The target is a ChsH2 C-terminal OB-fold domain-containing protein from Bacillales.

Target sequence: MALRMTVYQCDECGLRQLIPQGYCSKCRSANSYRPIDLEITGTVFSFTRVHVCEERFNSEAPYLLAIIECEDGLRLMGRVQQPVEHLSIGSCVKLAEFREGTPIFRAMSCL

Starting nanobody, numbered sequentially along the chain: QVQLQESGGGLVQPGGSLRLSCAASGTISSLSFMGWYRQAPGKERELVASIFLVGYTYYAESVEGRFTISRDNVKNTLYLQMNSLKPEDTAMYYCRDEFTGSWGQGTQVTVSS

This is the structural model for those sequences.
Amino acid sequence: MALRMTVYQCDECGLRQLIPQGYCSKCRSANSYRPIDLEITGTVFSFTRVHVCEERFNSEAPYLLAIIECEDGLRLMGRVQQPVEHLSIGSCVKLAEFREGTPIFRAMSCL
Amino acid sequence: QVQLQESGGGLVQPGGSLRLSCAASGTISSLSFMGWYRQAPGKERELVASIFLVGYTYYAESVEGRFTISRDNVKNTLYLQMNSLKPEDTAMYYCRDEFTGSWGQGTQVTVSS
């Protein structure tokens, strides 16, 4: 099951950003971003293990907070929830669900 | 790192409205998932609303339909529009960067006649 999200793509150079800031950070075009809906998939670029440090996450600790590398220059931070021994840098992940507003990434097969 | 500053709190009568603001500065990746929390005297801090990216929002049941979270992407400012305020909404309100865990200083909202 694939969850789609809105991101923004520059009409001039194709750079994708999660939150447009009025100018494209690559080509500096003003107001050139267009919303697109897509499934968010990518690979773990880096991560850290988060121990119990937040009350609303206490029952799900430990978990991984990762920087996820997606296509076309898109990077985002996300929580990855899976068995600890099954994830490493380079693992393929997808945005799988929102849990009480929290975006949750899970492992997927690389293609 | 993200630095957060709330404003817009105050004293208001029941049924009134306030708009809270949270000015954010920092790295772009730290602003993708933001939330508003509140803490009443003697109670635990609780999530009121959150926003992921531009339009993926979540609301606590006690405020749904009355509160609206939004973001000005150009100003890097998070808002909480609070309508139909009740005495039970009296609390210190905080904004939070949900990925980094950074908190703002808080702004007091008091609803009383």

All structures and binding effects described here are computed, not measured.

Trial 1. The swap E98Y removes a glutamate in the binder's CDR3 that forms a salt bridge with target R56. Going by predicted binding, would I regret ordering it?

Result: Probably; predicted binding gets worse, and the starting design remains the baseline. The variant has no reliable placement on the target. A likely cost is the salt bridge, which neutral tyrosine cannot make.

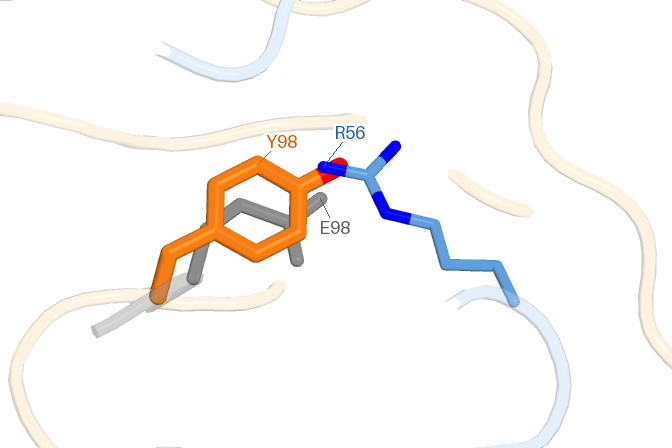
E98Y is overlaid on the baseline pose near target R56, with the old side chain gray, the new one orange and target residues blue. Throughout, dashed lines are the polar contacts of just the one model drawn; the discussion ignores those that don't recur across predictions.

Trial 2. Y56V changes a CDR2 tyrosine that hydrogen-bonds to the backbone of target R4 and T6 and rests against M5 and F98. F99Y adds a hydroxyl to a CDR3 ring lying on target L65, M77 and G78. Is their effect on predicted affinity positive, negative, or null?

Result: Negative. The modelled complex is uncertain. Valine cannot make the tyrosine's hydrogen bonds, and the hydroxyl may suit a nonpolar patch poorly, but either swap could be responsible.

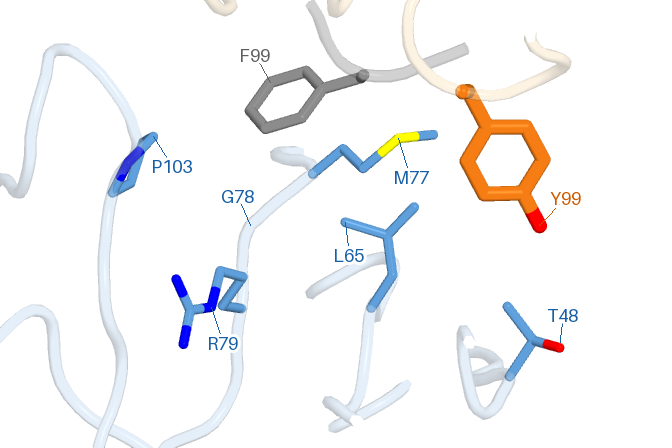
F99Y is shown with target T48, L65, M77, G78, R79 and P103.

Trial 3. Y56R puts a charge where tyrosine meets target M5, F98 and nearby backbone, while F99I replaces the ring on target L65, M77 and G78. Does the pair raise predicted binding?

Result: It doesn't; it lowers it, and no dependable pose emerges. Arginine may be too polar for its neighbours, or branched isoleucine may cover less surface than a flat ring.

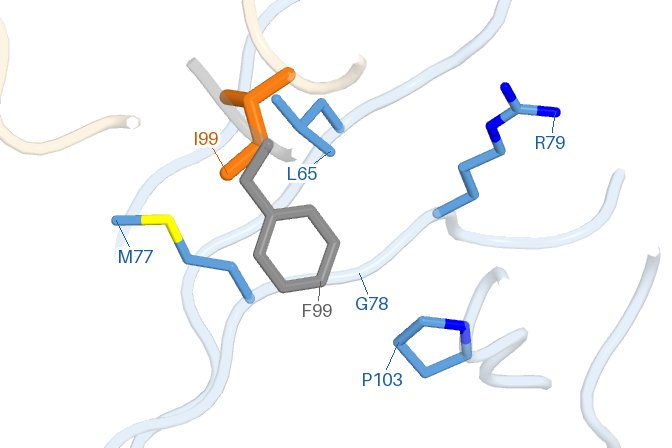
F99I is shown among target L65, M77, G78, R79 and P103.

Trial 4. Y56Q removes the ring beside target M5 and F98, and E98K reverses the charge paired with target R56. Do these swaps reduce the binder's affinity?

Result: Yes, predicted affinity decreases. The new contacts cannot be read with confidence. Lysine could repel the target arginine, and glutamine offers less nonpolar surface than tyrosine, though the two effects cannot be separated.

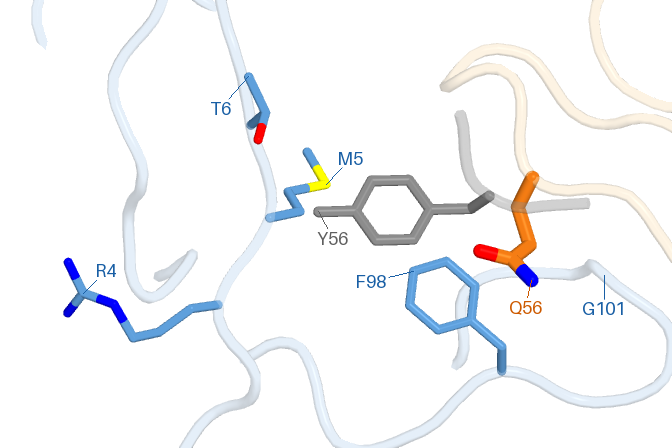
Y56Q is shown with target R4, M5, T6, F98 and G101.

Trial 5. I28W enlarges a CDR1 residue that grazes target Q21, and F99L puts leucine in place of the ring against target L65, M77 and G78. Would I regret ordering this pair?

Result: Probably; binding is predicted to weaken, and the binder's position is unclear. Leucine keeps the hydrophobic character but loses the flat face, while tryptophan may be hard to accommodate.

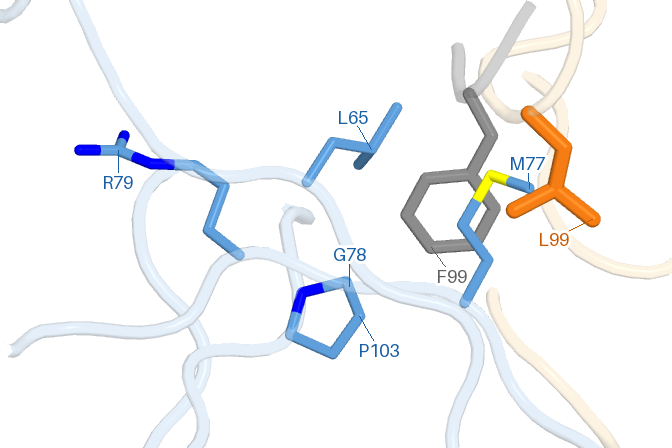
F99L appears beside target L65, M77, G78, R79 and P103.

Trial 6. L53I reshapes a CDR2 side chain touching target M5 and L18, and F99H changes the ring on target L65, M77 and G78. Is the effect on computed affinity positive, negative, or null?

Result: Negative, with no trustworthy pose. Histidine is smaller and more polar than phenylalanine, probably a poor match for leucine and methionine, although L53I may also contribute.

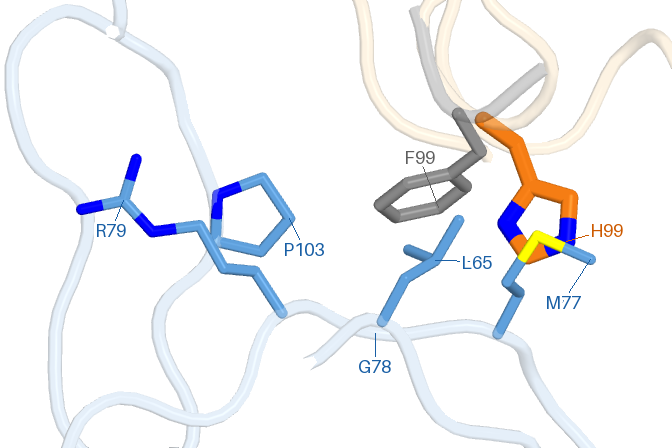
F99H is overlaid on the baseline pose with target L65, M77, G78, R79 and P103.

Trial 7. F99M alone exchanges the ring contacting target L65, M77 and G78 for a flexible, nonpolar chain. Does it raise predicted binding?

Result: It doesn't; it lowers it, leaving the binding geometry unresolved. This swap isolates binder position 99 and suggests that hydrophobicity is not enough there. Phenylalanine's rigid, flat shape probably matters too.

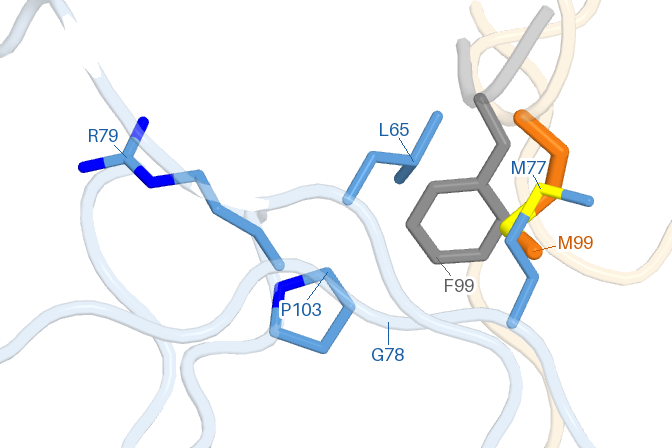
F99M is overlaid on the baseline pose with target L65, M77, G78, R79 and P103.

Trial 8. S29F enlarges a CDR1 serine that only brushes target M77. G55D adds an acid at a CDR2 position with no stable target contact. Do they reduce the binder's affinity?

Result: No, predicted affinity increases greatly, and both swaps enter the baseline. Binder F29 lies against target I67, R75, L76 and M77, and binder V54 gains contact with target I19. The ring plausibly buries a largely nonpolar patch that serine left exposed, though D55 could help indirectly through loop shape.

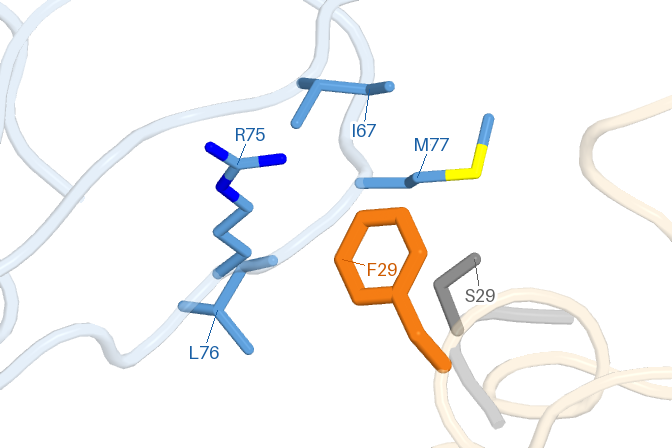
S29F is shown with target I67, R75, L76 and M77.

Trial 9. Y58S shrinks a CDR2 tyrosine resting on target E100 and G101. Is it a swap I'd regret ordering?

Result: Very probably; predicted binding gets far worse, and the variant finds no convincing position. Serine retains a hydroxyl but lacks the ring, which seems to be what fits against this target loop.

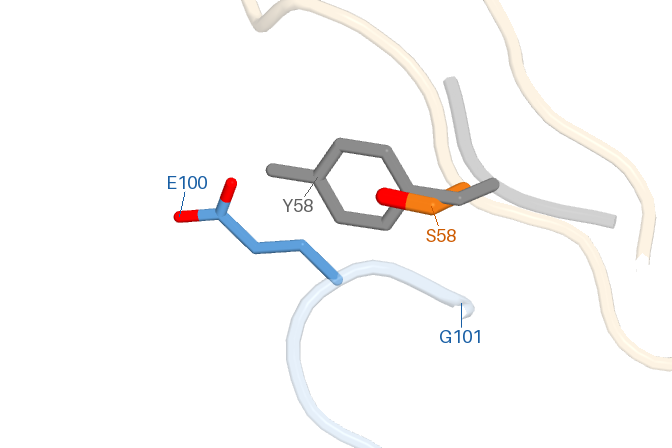
Y58S is shown beside target E100 and G101.

Trial 10. Y58H replaces the same tyrosine on target E100 and G101 with histidine. Is the effect on predicted affinity positive, negative, or null?

Result: Essentially null, so the baseline keeps Y58. Histidine touches both target residues, suggesting that a smaller, more polar ring can supply the flat surface needed here.

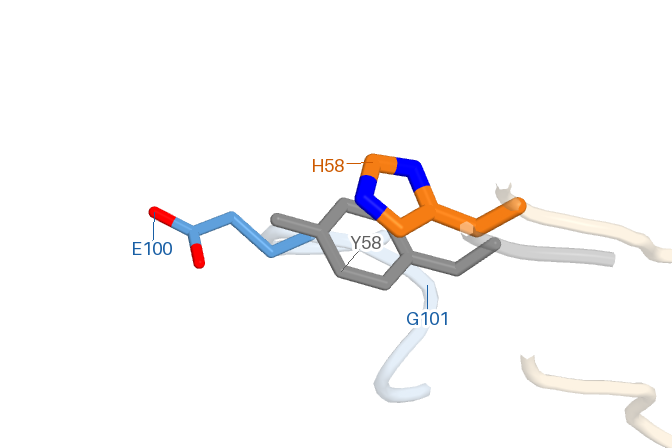
Y58H is shown beside target E100 and G101.

Trial 11. Y56H alters the tyrosine that contacts target M5 and F98 and hydrogen-bonds to the target's T6 backbone. Y58F takes the hydroxyl off the ring on target E100 and G101. Do they raise predicted binding?

Result: They don't; they lower it. Both rings keep their packing partners, but the hydrogen bond disappears and binder F29 loses target I67. The missing bond is a plausible cost, although neither swap is tested alone.

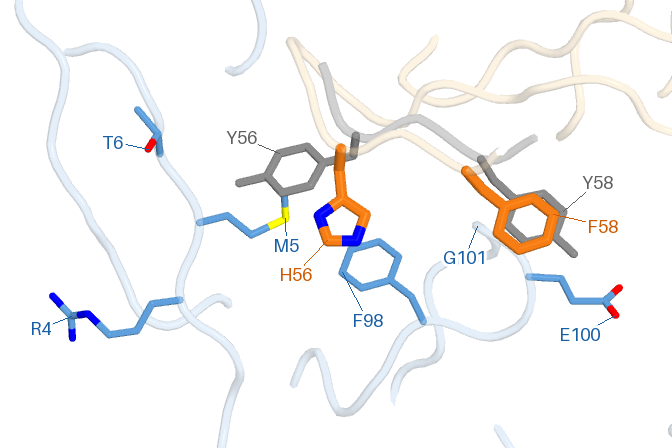
Y56H and Y58F are shown with target R4, M5, T6, F98, E100 and G101.

Trial 12. Y56L replaces the tyrosine engaging target M5, T6 and F98. F99P replaces the ring that now meets target L65, M77, G78 and P103. Does this pair reduce affinity?

Result: Yes, predicted affinity falls sharply, and no reliable complex is modelled. Proline removes the aromatic face and may distort the CDR3 backbone, while leucine gives up a hydrogen bond. Both could contribute.

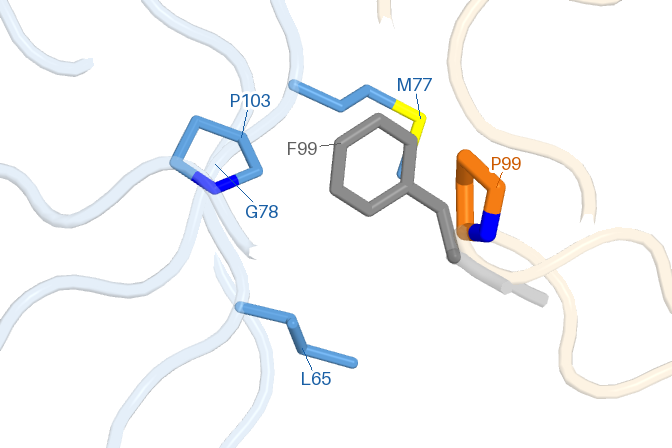
F99P is overlaid on the baseline pose with target L65, M77, G78 and P103.

Trial 13. I28K introduces a charge where isoleucine lightly touches target I19 and Q21. Would I regret ordering it?

Result: Not really; predicted binding is about unchanged, and the baseline keeps I28. Lysine makes no lasting target contact, and binder F99 loses its contact with target P103. The isoleucine apparently contributes little in this baseline, and lysine can probably face the solvent.

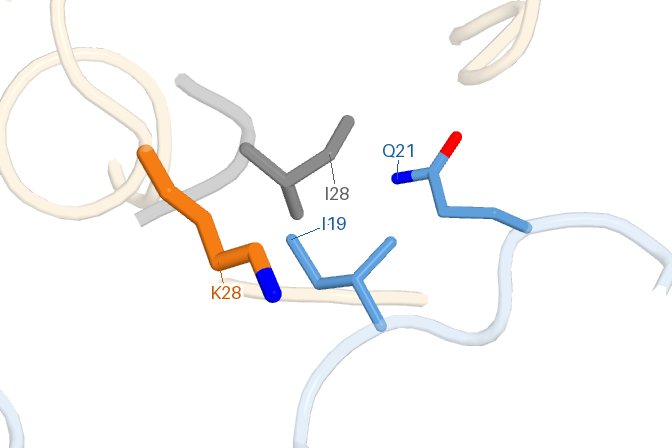
I28K is shown near target I19 and Q21.

Trial 14. I28F puts a ring at that lightly engaged position by target I19 and Q21, and S32L enlarges a CDR1 serine with no consistent target contact. Is the effect on modelled affinity positive, negative, or null?

Result: Negative. Binder L32 reaches target I19, but binder F28 finds no steady partner. Meanwhile, binder F29 loses target R75, and binder F99 loses target P103. Added bulk may shift CDR1, so that the new contact comes at the expense of the existing fit.

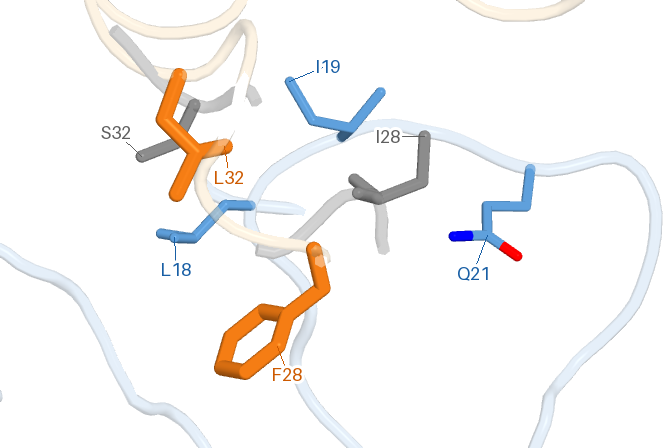
S32L and I28F are shown with target L18, I19 and Q21.

Trial 15. V54S substitutes serine for a CDR2 valine nestled against target Y8 and I19. Does it raise predicted binding?

Result: It doesn't; it lowers it. Serine keeps target Y8 but loses I19, and binder Y56 loses its hydrogen bond to the target's T6 backbone. Valine's compact, nonpolar branches probably span the two target side chains better than serine can.

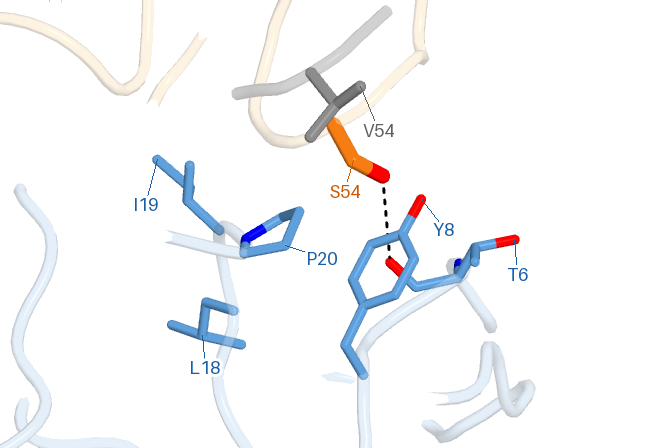
V54S is shown with target T6, Y8, L18, I19 and P20.

Trial 16. F33R puts arginine in place of a CDR1 ring lying across target G101, T102 and P103. Does it reduce the binder's affinity?

Result: Yes, predicted affinity drops steeply, and the pose becomes uncertain. Glycine and proline offer surfaces that aromatic rings cover well. A flexible, charged side chain probably fits them less closely and is costly to withdraw from water.

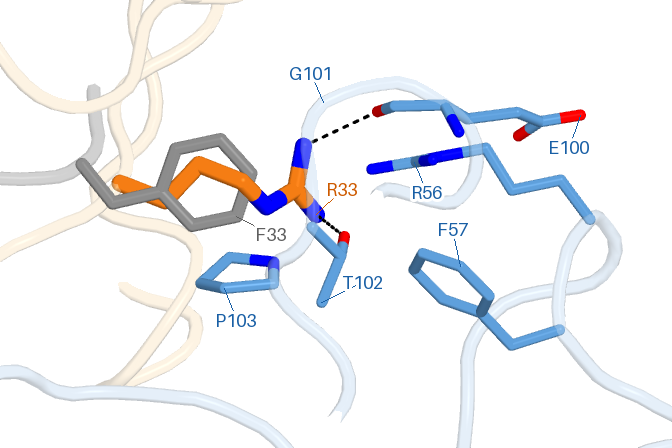
F33R is shown with target R56, F57, E100, G101, T102 and P103.

Trial 17. L53G removes a CDR2 side chain in contact with target M5, L18 and I19. Is this something I'd regret ordering?

Result: No, it improves predicted binding, and G53 joins the baseline. Glycine only skims target L18 and I19, but binder F52 now reaches target L18, and binder F99 gains a backbone hydrogen bond to target Y63. Binder Y56 loses target M5 and its bond to the T6 backbone. These mixed changes do not clearly explain the gain; less bulk or a freer backbone may let the binder settle more comfortably.

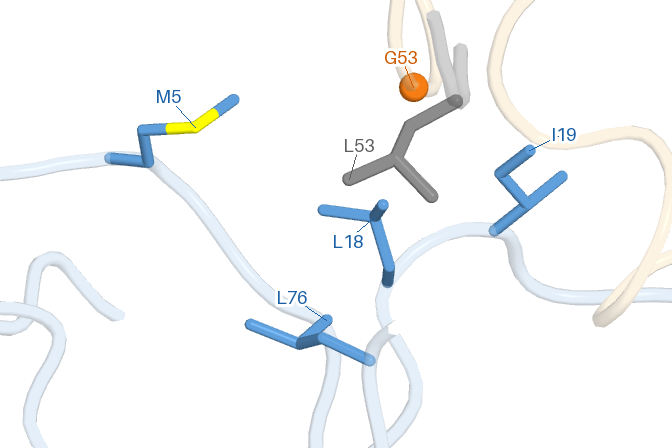
L53G is shown with target M5, L18, I19 and L76.

Trial 18. V54L lengthens the valine now touching target Y8, I19 and P20. F99Y modifies the residue that contacts target L65, M77, G78, R79 and P103 and has a backbone hydrogen bond to target Y63. Is the effect on predicted affinity positive, negative, or null?

Result: Negative. Leucine retains only target Y8, and the new tyrosine only target L65 and M77, although binder Y56 recovers target M5 and the T6 backbone bond. One or both larger side chains probably outgrow their sites.

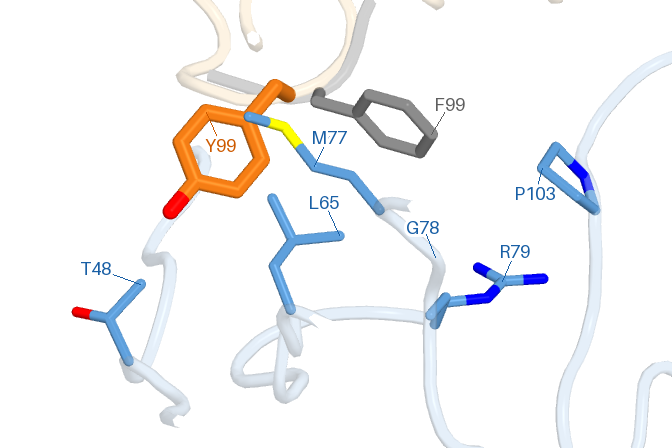
F99Y appears with target T48, L65, M77, G78, R79 and P103.

Trial 19. G53D adds an acid where glycine grazes target L18 and I19. F99K puts lysine at the position engaging target Y63, L65, M77, G78, R79 and P103. Do they raise predicted binding?

Result: They don't; they lower it greatly, with no credible pose to inspect. Both swaps bring charge to mostly nonpolar surroundings, and target R79 may repel the lysine. Their separate shares of the loss are unknown.

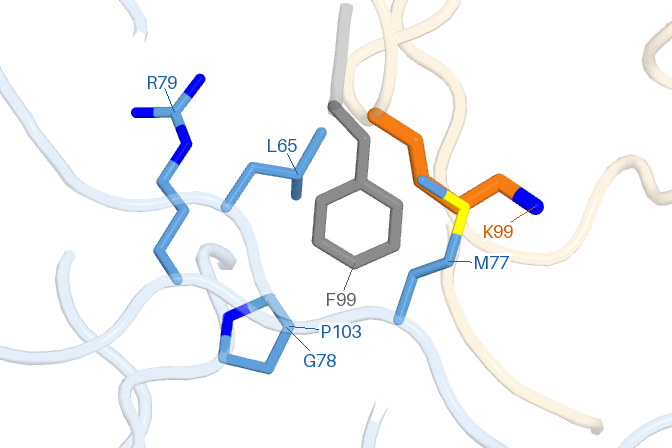
F99K is overlaid on the baseline pose with target L65, M77, G78, R79 and P103.

The best design carries S29F, G55D and L53G. Its interface is confidently modelled, and it is predicted to bind far better than the starting nanobody.

Final sequence: QVQLQESGGGLVQPGGSLRLSCAASGTIFSLSFMGWYRQAPGKERELVASIFGVDYTYYAESVEGRFTISRDNVKNTLYLQMNSLKPEDTAMYYCRDEFTGSWGQGTQVTVSS

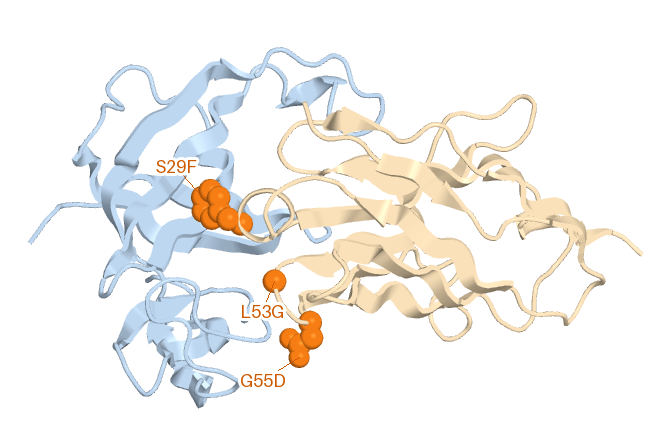
The final complex shows the target in pale blue and the binder in pale orange, with side chains that differ from the start as orange spheres.

Against this target, the predictions favor aromatic rings on largely nonpolar surfaces. Binder F29, gained together with D55, covers target I67 and R75 through M77, while binder F99 covers target L65, M77 through R79, and P103. Binder F33 lies along target G101 through P103, and binder position 58 takes tyrosine or histidine against target E100 and G101. Binder F52, never varied, and Y56, varied only in pairs, both meet target F98.

Between these rings, the predictions favor small residues: glycine at binder position 53 and valine at 54, beside target I19. Binder E98 is preferred over tyrosine, although in the final model it makes a backbone hydrogen bond to target R79 and lacks its original salt bridge. Binder position 28 tolerates lysine in the one baseline where that is tried.

The predictions argue against arginine at binder position 33, serine at 54 or 58, and added bulk at 28 and 32 together. They also favor leaving binder F99 alone, since every variant that replaces it fares worse, though only methionine is tested by itself.